An arginine on one helix of a bacterial chorismate mutase stood at the heart of this binding site, with glutamates and a leucine on the same helix and a methionine nearby. The binder was a nanobody, numbered here sequentially along its chain, as is the target. Every structure and every effect on binding was computed, and none was measured.

Target: MVRGIRGAIDTPENTEKAILDSSEKLLRKMLELNQIETEAIAAIFFSLTPDLNATFPAKAARRMGLINVPLLHMQEIAVPEMMQRVIRILILANLNSDQRDIRHVYLENARQLRPDIAWEEEK

Starting nanobody: QVQLVESGGGLVQPRGSLRLSCAASGFISDILQMSWYRQAPGKEREMVSTINIPDGSINYSDSVKGRFTISRDNAKNTVYLHMNSLKPEDTAVYYCNAISRRGNPWGQGTQVTVSS

This is the structural model for those sequences.
């Protein structure tokens, strides 16, 4: 059964290293919290706010060895007052979890984007 | 099912060197990335180095670039972290991680302590 997993993180700056490190951090957390096996991934979609253009975040997935996973980039719609330097990831994966049990991941300042659905780590 | 076992940690003096090993076993053909992470007391686990298995490309955190080297012995299914010019800030538990087709296991960790 196919499920969508949402994630977001903001980056400290518009550089290749910051974009790739933030993208890998977010993607790793999404895979770990939802116990997603690489073979179960159908596709990964990345979006970036317009102020992030130093590199393709999909290179982070290649650093992780996900060479057989389809990847696509999108630019976020430039809505006035949108949060700056945000990378969003949508994973489509074959999972047995119910839609309500998916752990959506919001890191750094992006935690404020979806407080209604964001999974929070307990202390 | 991939299992990871770290070894080689210990106590070392500043500016010293140490070599960590991570031996992989089980479904090793499923491995896509091997990496080293570390966690100091009271801090989040952070990336140290990664190696992409399909193409061999390597990435380092800025804090270790130029001092640490990751390498791989395919015949032994082992990844090494060669640590040089060690600093007290490098004191942490070092963890091996793999990304594989069937899971992303962690090792149990090996302690590295750099005396001040």
């Amino acid at each position: 059964m196919v499920r969508g997993i949402r994630g977001a993180i903001d980056t400290p700056e518009n550089t290749e290293k910051a974009i790739l490190d933030s993208s890998e951090k977010l993607l790793r957390k999404m895979l770990e919290l939802n116990q997603i096996e690489t073979e179960a991934i159908a596709a990964i979609f990345f979006s970036l706010t317009p102020d992030l253009n130093a590199t393709f975040p999909a290179k982070a997935a290649r650093r992780m060895g996900l060479i057989n996973v389809p990847l696509l980039h999108m630019q976020e719609i430039a809505v006035p007052e949108m949060m700056q330097r945000v990378i969003r990831i949508l994973i489509l994966a074959n999972l047995n979890s119910d839609q309500r049990d998916i752990r959506h991941v919001y890191l750094e300042n992006a935690r404020q984007l979806r407080p209604d659905i964001a999974w929070e780590e307990e202390k | 099912q991939v299992q990871l076992v770290e070894s080689g940690g210990g106590l070392v003096q500043p500016r010293g060197s140490l070599r960590l090993s991570c031996a992989a076993s089980g479904f090793i053909s499923d491995i896509l990335q091997m990496s080293w992470y570390r966690q100091a007391p009271g801090k989040e686990r952070e990336m140290v180095s990664t190696i992409n298995i399909p193409d061999g490309s390597i990435n380092y955190s800025d804090s270790v670039k130029g001092r640490f080297t990751i390498s791989r012995d395919n015949a032994k299914n082992t990844v090494y972290l060669h640590m040089n010019s060690l600093k007290p800030e490098d004191t942490a538990v070092y963890y091996c991680n793999a990304i594989s087709r069937r899971g992303n296991p962690w090792g149990q960790g090996t302690q590295v302590t750099v005396s001040s």

That arginine, target R28, began with hydrogen bonds to binder Q33, Y37 and N97, while binder I99 lay against both it and target M64. CDR2 reached target R62, R63 and I67, and CDR3 ran past target T38 and E39. Each round applied one or more binder substitutions to the best design so far, called the parent.

In round 1, putting R102Y into CDR3 raised the predicted affinity. The arginine had only grazed target E37, whereas the tyrosine rested against both E37 and E39. Its broad ring probably covered these side chains better, and the variant became the parent.

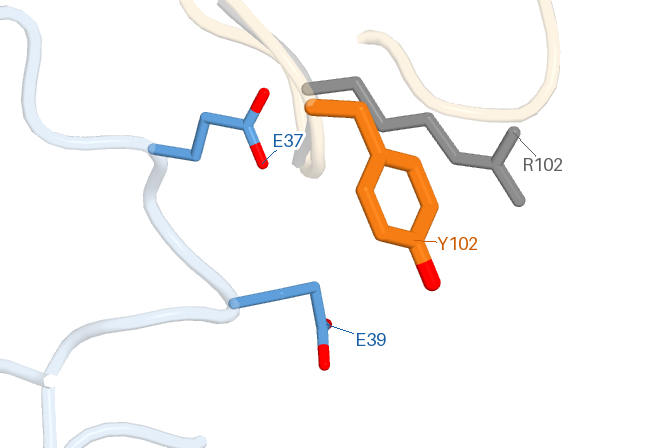
R102Y beside target E37 and E39, with the old side chain in gray, the new one in orange and target residues in blue. Here and below, any dashes link polar atoms that lie close in one sampled model; the description keeps to bonds found in a majority of the models.

With I99F in round 2, the target was predicted to be held far more weakly. The CDR3 isoleucine had sat against target R28 and M64, and the variant could not be placed on the target with confidence. A larger, rigid ring may have been hard to accommodate in this parent, which was kept.

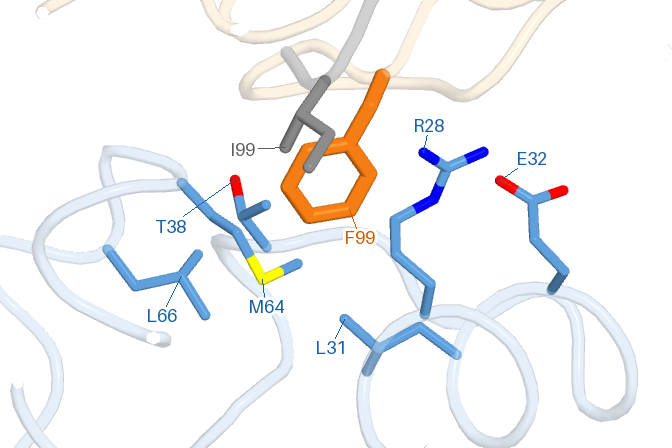
I99F among target R28, L31, E32, T38, M64 and L66.

Round 3 tested N104M, also in CDR3, and predicted affinity improved over the parent. The asparagine had made only glancing contact with target L31, I36 and T38. Methionine settled against target R28 and L31, and binder W106 gained a hydrogen bond to target E32. A flexible, nonpolar side chain plausibly suited the leucine and the hydrocarbon stem of the arginine better than a short amide. M104 was carried forward.

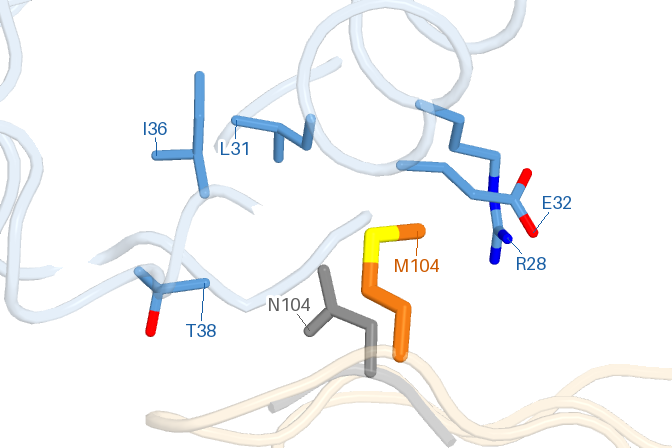
N104M with target R28, L31, E32, I36 and T38.

Under S100Q in round 4, computed affinity went down. Serine and glutamine both hydrogen-bonded to target T38 through the CDR3 backbone, so the longer side chain added no contact. The contacts did not explain the loss, and S100 stayed.

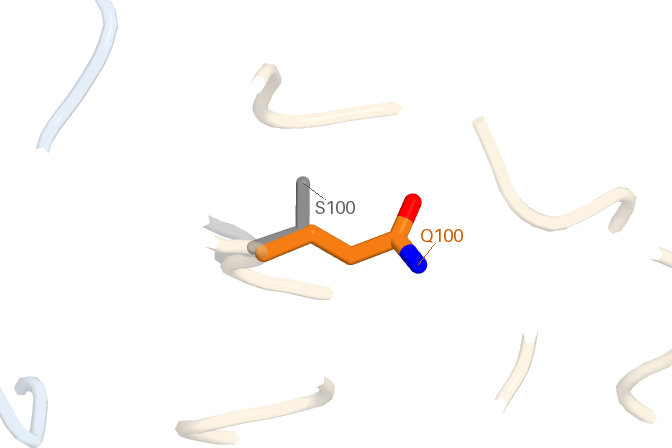
S100Q, with no target residue close enough to be drawn.

Edited by P54R in round 5, the nanobody was expected to bind more strongly. The CDR2 proline had no stable contact in this parent, although it had touched target I67 at the start. Arginine lay against I67, presumably through its long aliphatic portion, and removing proline may also have relaxed the loop. R54 joined the parent.

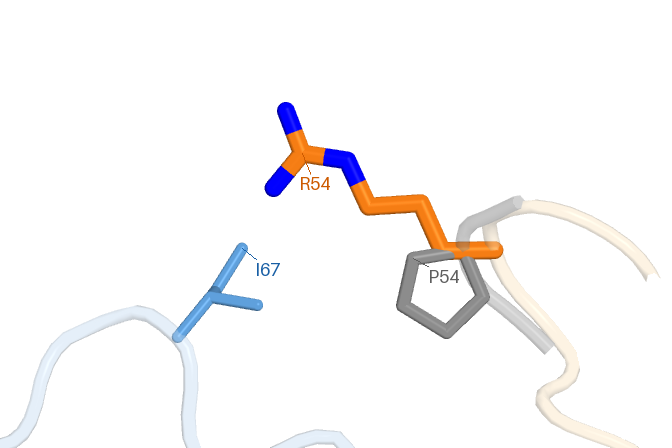
P54R next to target I67.

In round 6, R54K+R101A was predicted to be unfavorable for binding. The lysine lost steady contact with target I67. In CDR3, alanine kept the backbone-to-backbone hydrogen bond with target T38 but gave up a further bond to T38, along with the packing and salt bridge to target E39. Binder L32 gained contact with T38. Either substitution could have caused the decline, and neither was kept.

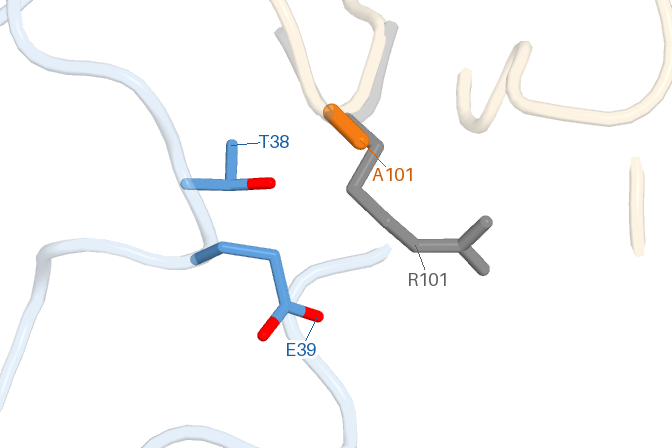
R101A beside target T38 and E39.

When N97F+I99F went into CDR3 in round 7, predicted affinity held about level. F99 now had a defined place against target L31, T38, M64 and L66. F97 rested on target R28 but could not hydrogen-bond to it as asparagine had. Binder Q33 and S35 also lost their bonds to R28, and binder R101 lost one to T38. New nonpolar contact may have offset the lost polar bonds. The parent was unchanged.

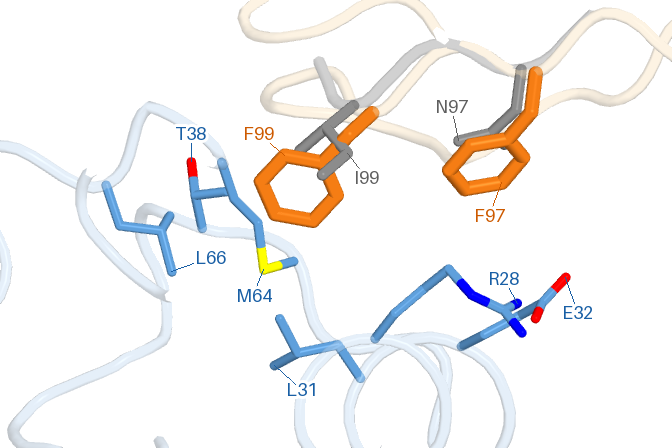
N97F+I99F with target R28, L31, E32, T38, M64 and L66.

With R101K in round 8, the target was modelled as being held about equally tightly. Lysine preserved the backbone pairing with target T38 and the packing against E39, but not the salt bridge or the additional T38 bond. The salt bridge therefore seemed to contribute little. With nothing gained, R101 remained.

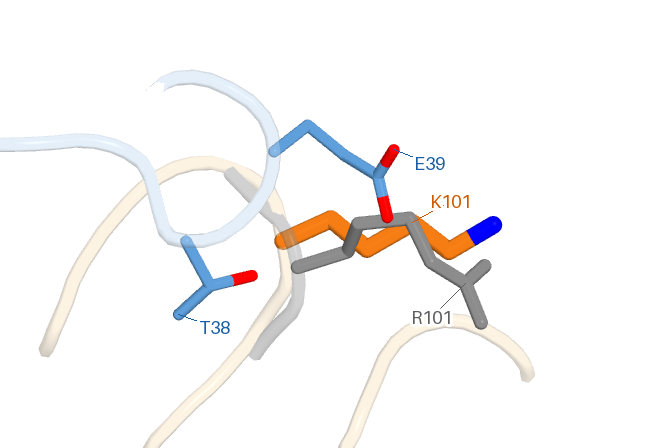
R101K beside target T38 and E39.

Round 9 brought L32V in CDR1, and predicted affinity fell far below the parent's. Both side chains touched target G65, and the only contact lost was between binder R101 and target E39, which hardly accounted for so large a drop. The shorter, beta-branched valine may have supported the binder's loops less well. L32 was retained.

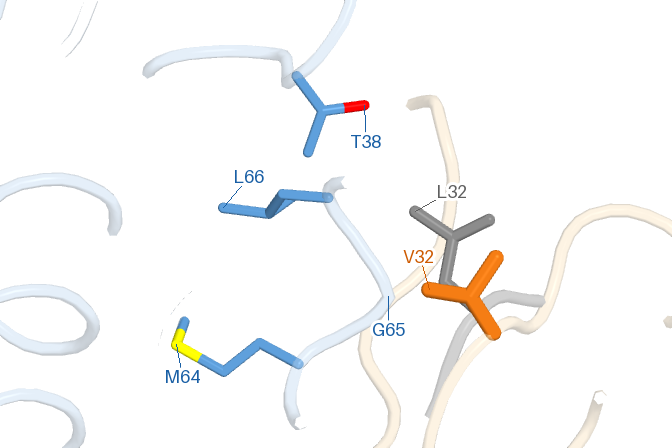
L32V near target T38, M64, G65 and L66.

Under R54L+R101K in round 10, computed affinity held roughly steady. Leucine only brushed target I67, while lysine kept the hydrogen bonds to target T38 and the packing on E39, again without the salt bridge. Since R101K alone had been neutral, position 54 apparently needed neither a positive charge nor close contact with I67. The parent stayed as it was.

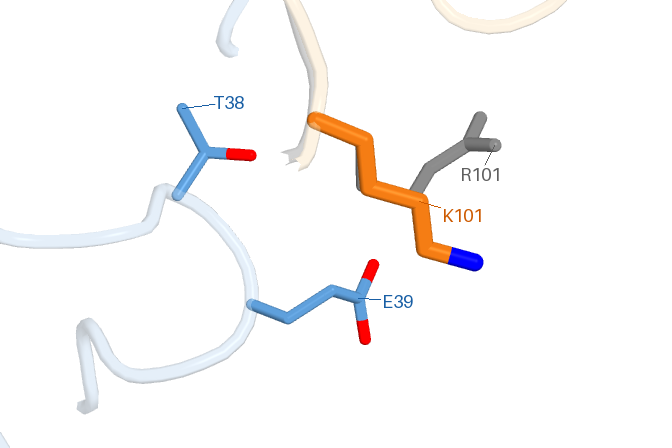
R101K, as made together with R54L, beside target T38 and E39.

Edited by N52D+N59H in round 11, the nanobody was expected to bind far less strongly. In CDR2, N52 had hydrogen-bonded to the backbone of target R62 and R63, and N59 to target K17 and D21. Aspartate, which lacks the amide's donor group, scarcely reached R62 and R63. Histidine kept only the packing on R63, and the backbone of binder Y60 lost its bond to K17. The broken network was a likely cause, though the blame could not be divided between the substitutions. Both were discarded.

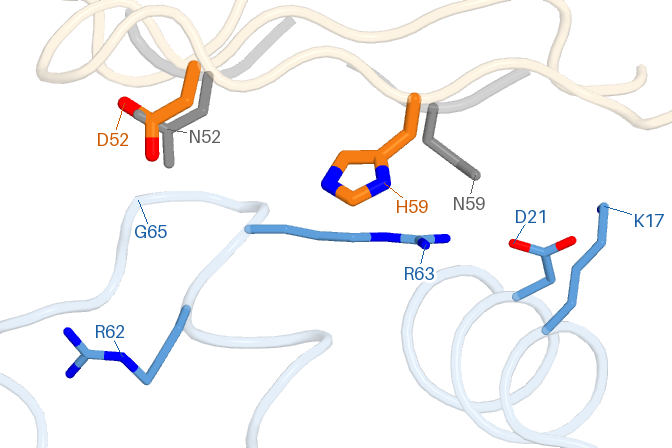
N52D+N59H with target K17, D21, R62, R63 and G65.

In round 12, I99F+Y102R was predicted to be favorable for binding. Phenylalanine exchanged the isoleucine's contact with target R28 for L31, T38 and L66, while keeping M64. The restored R102 lay against target E37 alone, and binder R101 lost its E39 contacts and one bond to T38. Fuller coverage of the nonpolar patch may have outweighed those losses, but neither substitution was tested alone on this parent. Compared with round 2, positions 54, 102 and 104 all differed, suggesting that F99 depended on its surroundings. The pair was carried forward.

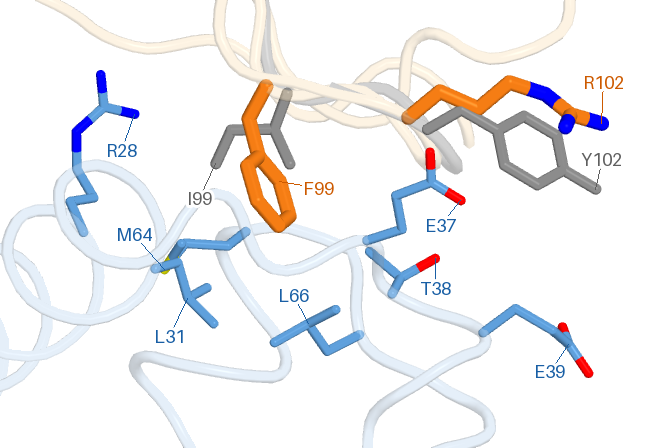
I99F+Y102R with target R28, L31, E37, T38, E39, M64 and L66.

Putting S35D into CDR1 in round 13 lowered the predicted affinity. The serine had been only lightly in touch with target R28. Aspartate formed a salt bridge with it but also came close to target E24, and binder N52 lost its bond to the backbone of target R62. Repulsion from E24 and the cost of desolvating a charge probably exceeded the salt bridge's value. S35 was kept.

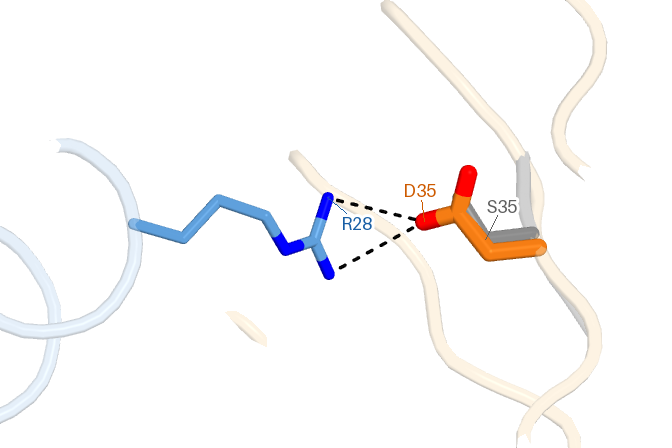
S35D beside target R28.

With Q33W in round 14, the target was predicted to be held far more weakly. The CDR1 glutamine had hydrogen-bonded to target E24 and R28 while resting on M64, and the variant had no reliable bound arrangement. An amide can both donate and accept hydrogen bonds, which suits two opposite charges, whereas the bulky indole likely could neither fit nor serve both. Q33 stayed.

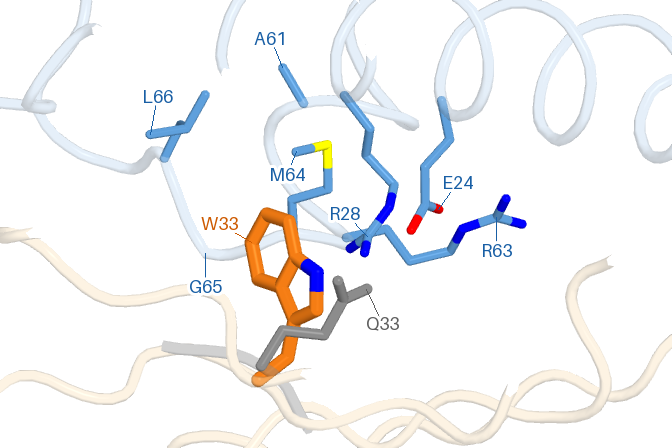
Q33W laid onto the parent's pose, with target E24, R28, A61, R63, M64, G65 and L66.

Round 15 tested F99W, and predicted affinity dropped far below the parent's. Phenylalanine had nestled among target L31, T38, M64 and L66, but with tryptophan no trustworthy complex emerged. The double ring was probably too large for a space that had accepted even phenylalanine only in some backgrounds. F99 was retained.

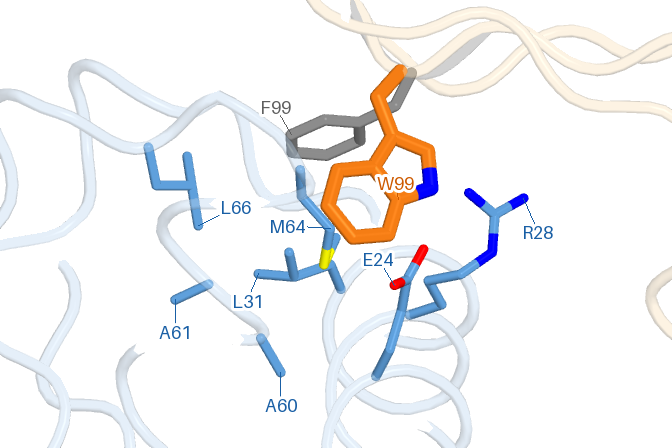
F99W laid onto the parent's pose, with target E24, R28, L31, A60, A61, M64 and L66.

Under M104F in round 16, computed affinity held about steady. Methionine now lay against target R28 and E32, and phenylalanine touched both as well as L31. The added contact brought no clear benefit, suggesting that either nonpolar side chain covered this surface adequately. M104 remained.

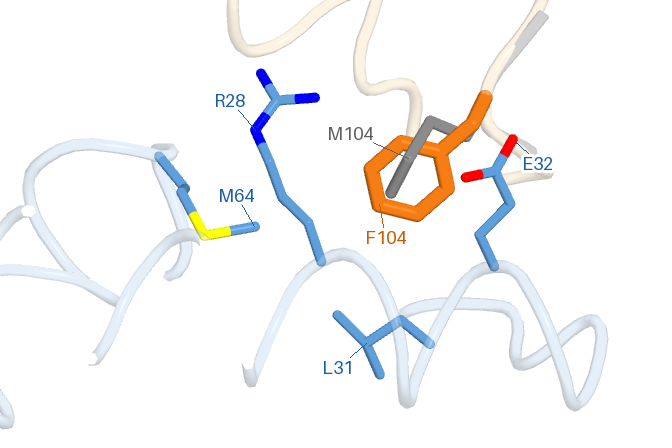
M104F with target R28, L31, E32 and M64.

The best design overall was the one from round 12, carrying P54R+I99F+N104M, with position 102 back at its original arginine. It was predicted to bind far better than the starting nanobody, and its interface was modelled with confidence.

Final nanobody: QVQLVESGGGLVQPRGSLRLSCAASGFISDILQMSWYRQAPGKEREMVSTINIRDGSINYSDSVKGRFTISRDNAKNTVYLHMNSLKPEDTAVYYCNAFSRRGMPWGQGTQVTVSS

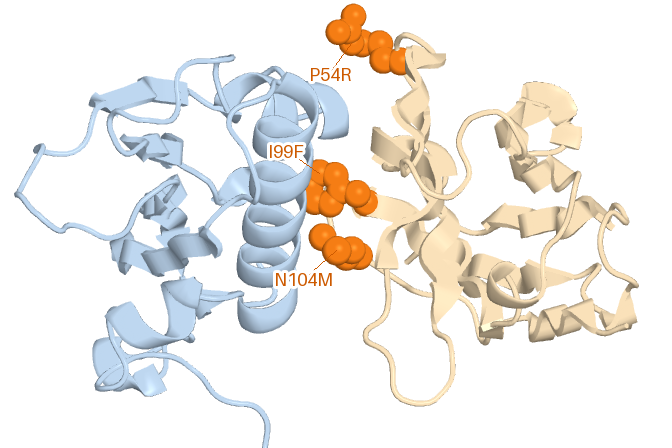
The whole final complex, with the target in pale blue, the binder in pale orange and the side chains that differ from the start as orange spheres.

Taken together, the predictions favored neutral hydrogen-bonding partners around target R28: binder Y37, N97 and especially Q33, which also reached target E24. Beside that polar center they favored nonpolar cover, with methionine or phenylalanine at binder position 104 and, given suitable neighbors, phenylalanine at 99 against target L31, M64 and L66. They also favored keeping L32 beside target G65, the small S100, and the N52 and N59 pair that bonded to the target's R62 and R63 backbone and to K17 and D21.

The edges appeared more forgiving. Binder position 54 accepted arginine or leucine, position 101 accepted arginine or lysine with its backbone paired to target T38, and the preference at 102 may have depended on the rest of CDR3. The changes to avoid, by these predictions, were tryptophan at 33 or 99, valine at 32, glutamine at 100, an acid at 35 near target E24, and the combinations N52D+N59H and R54K+R101A.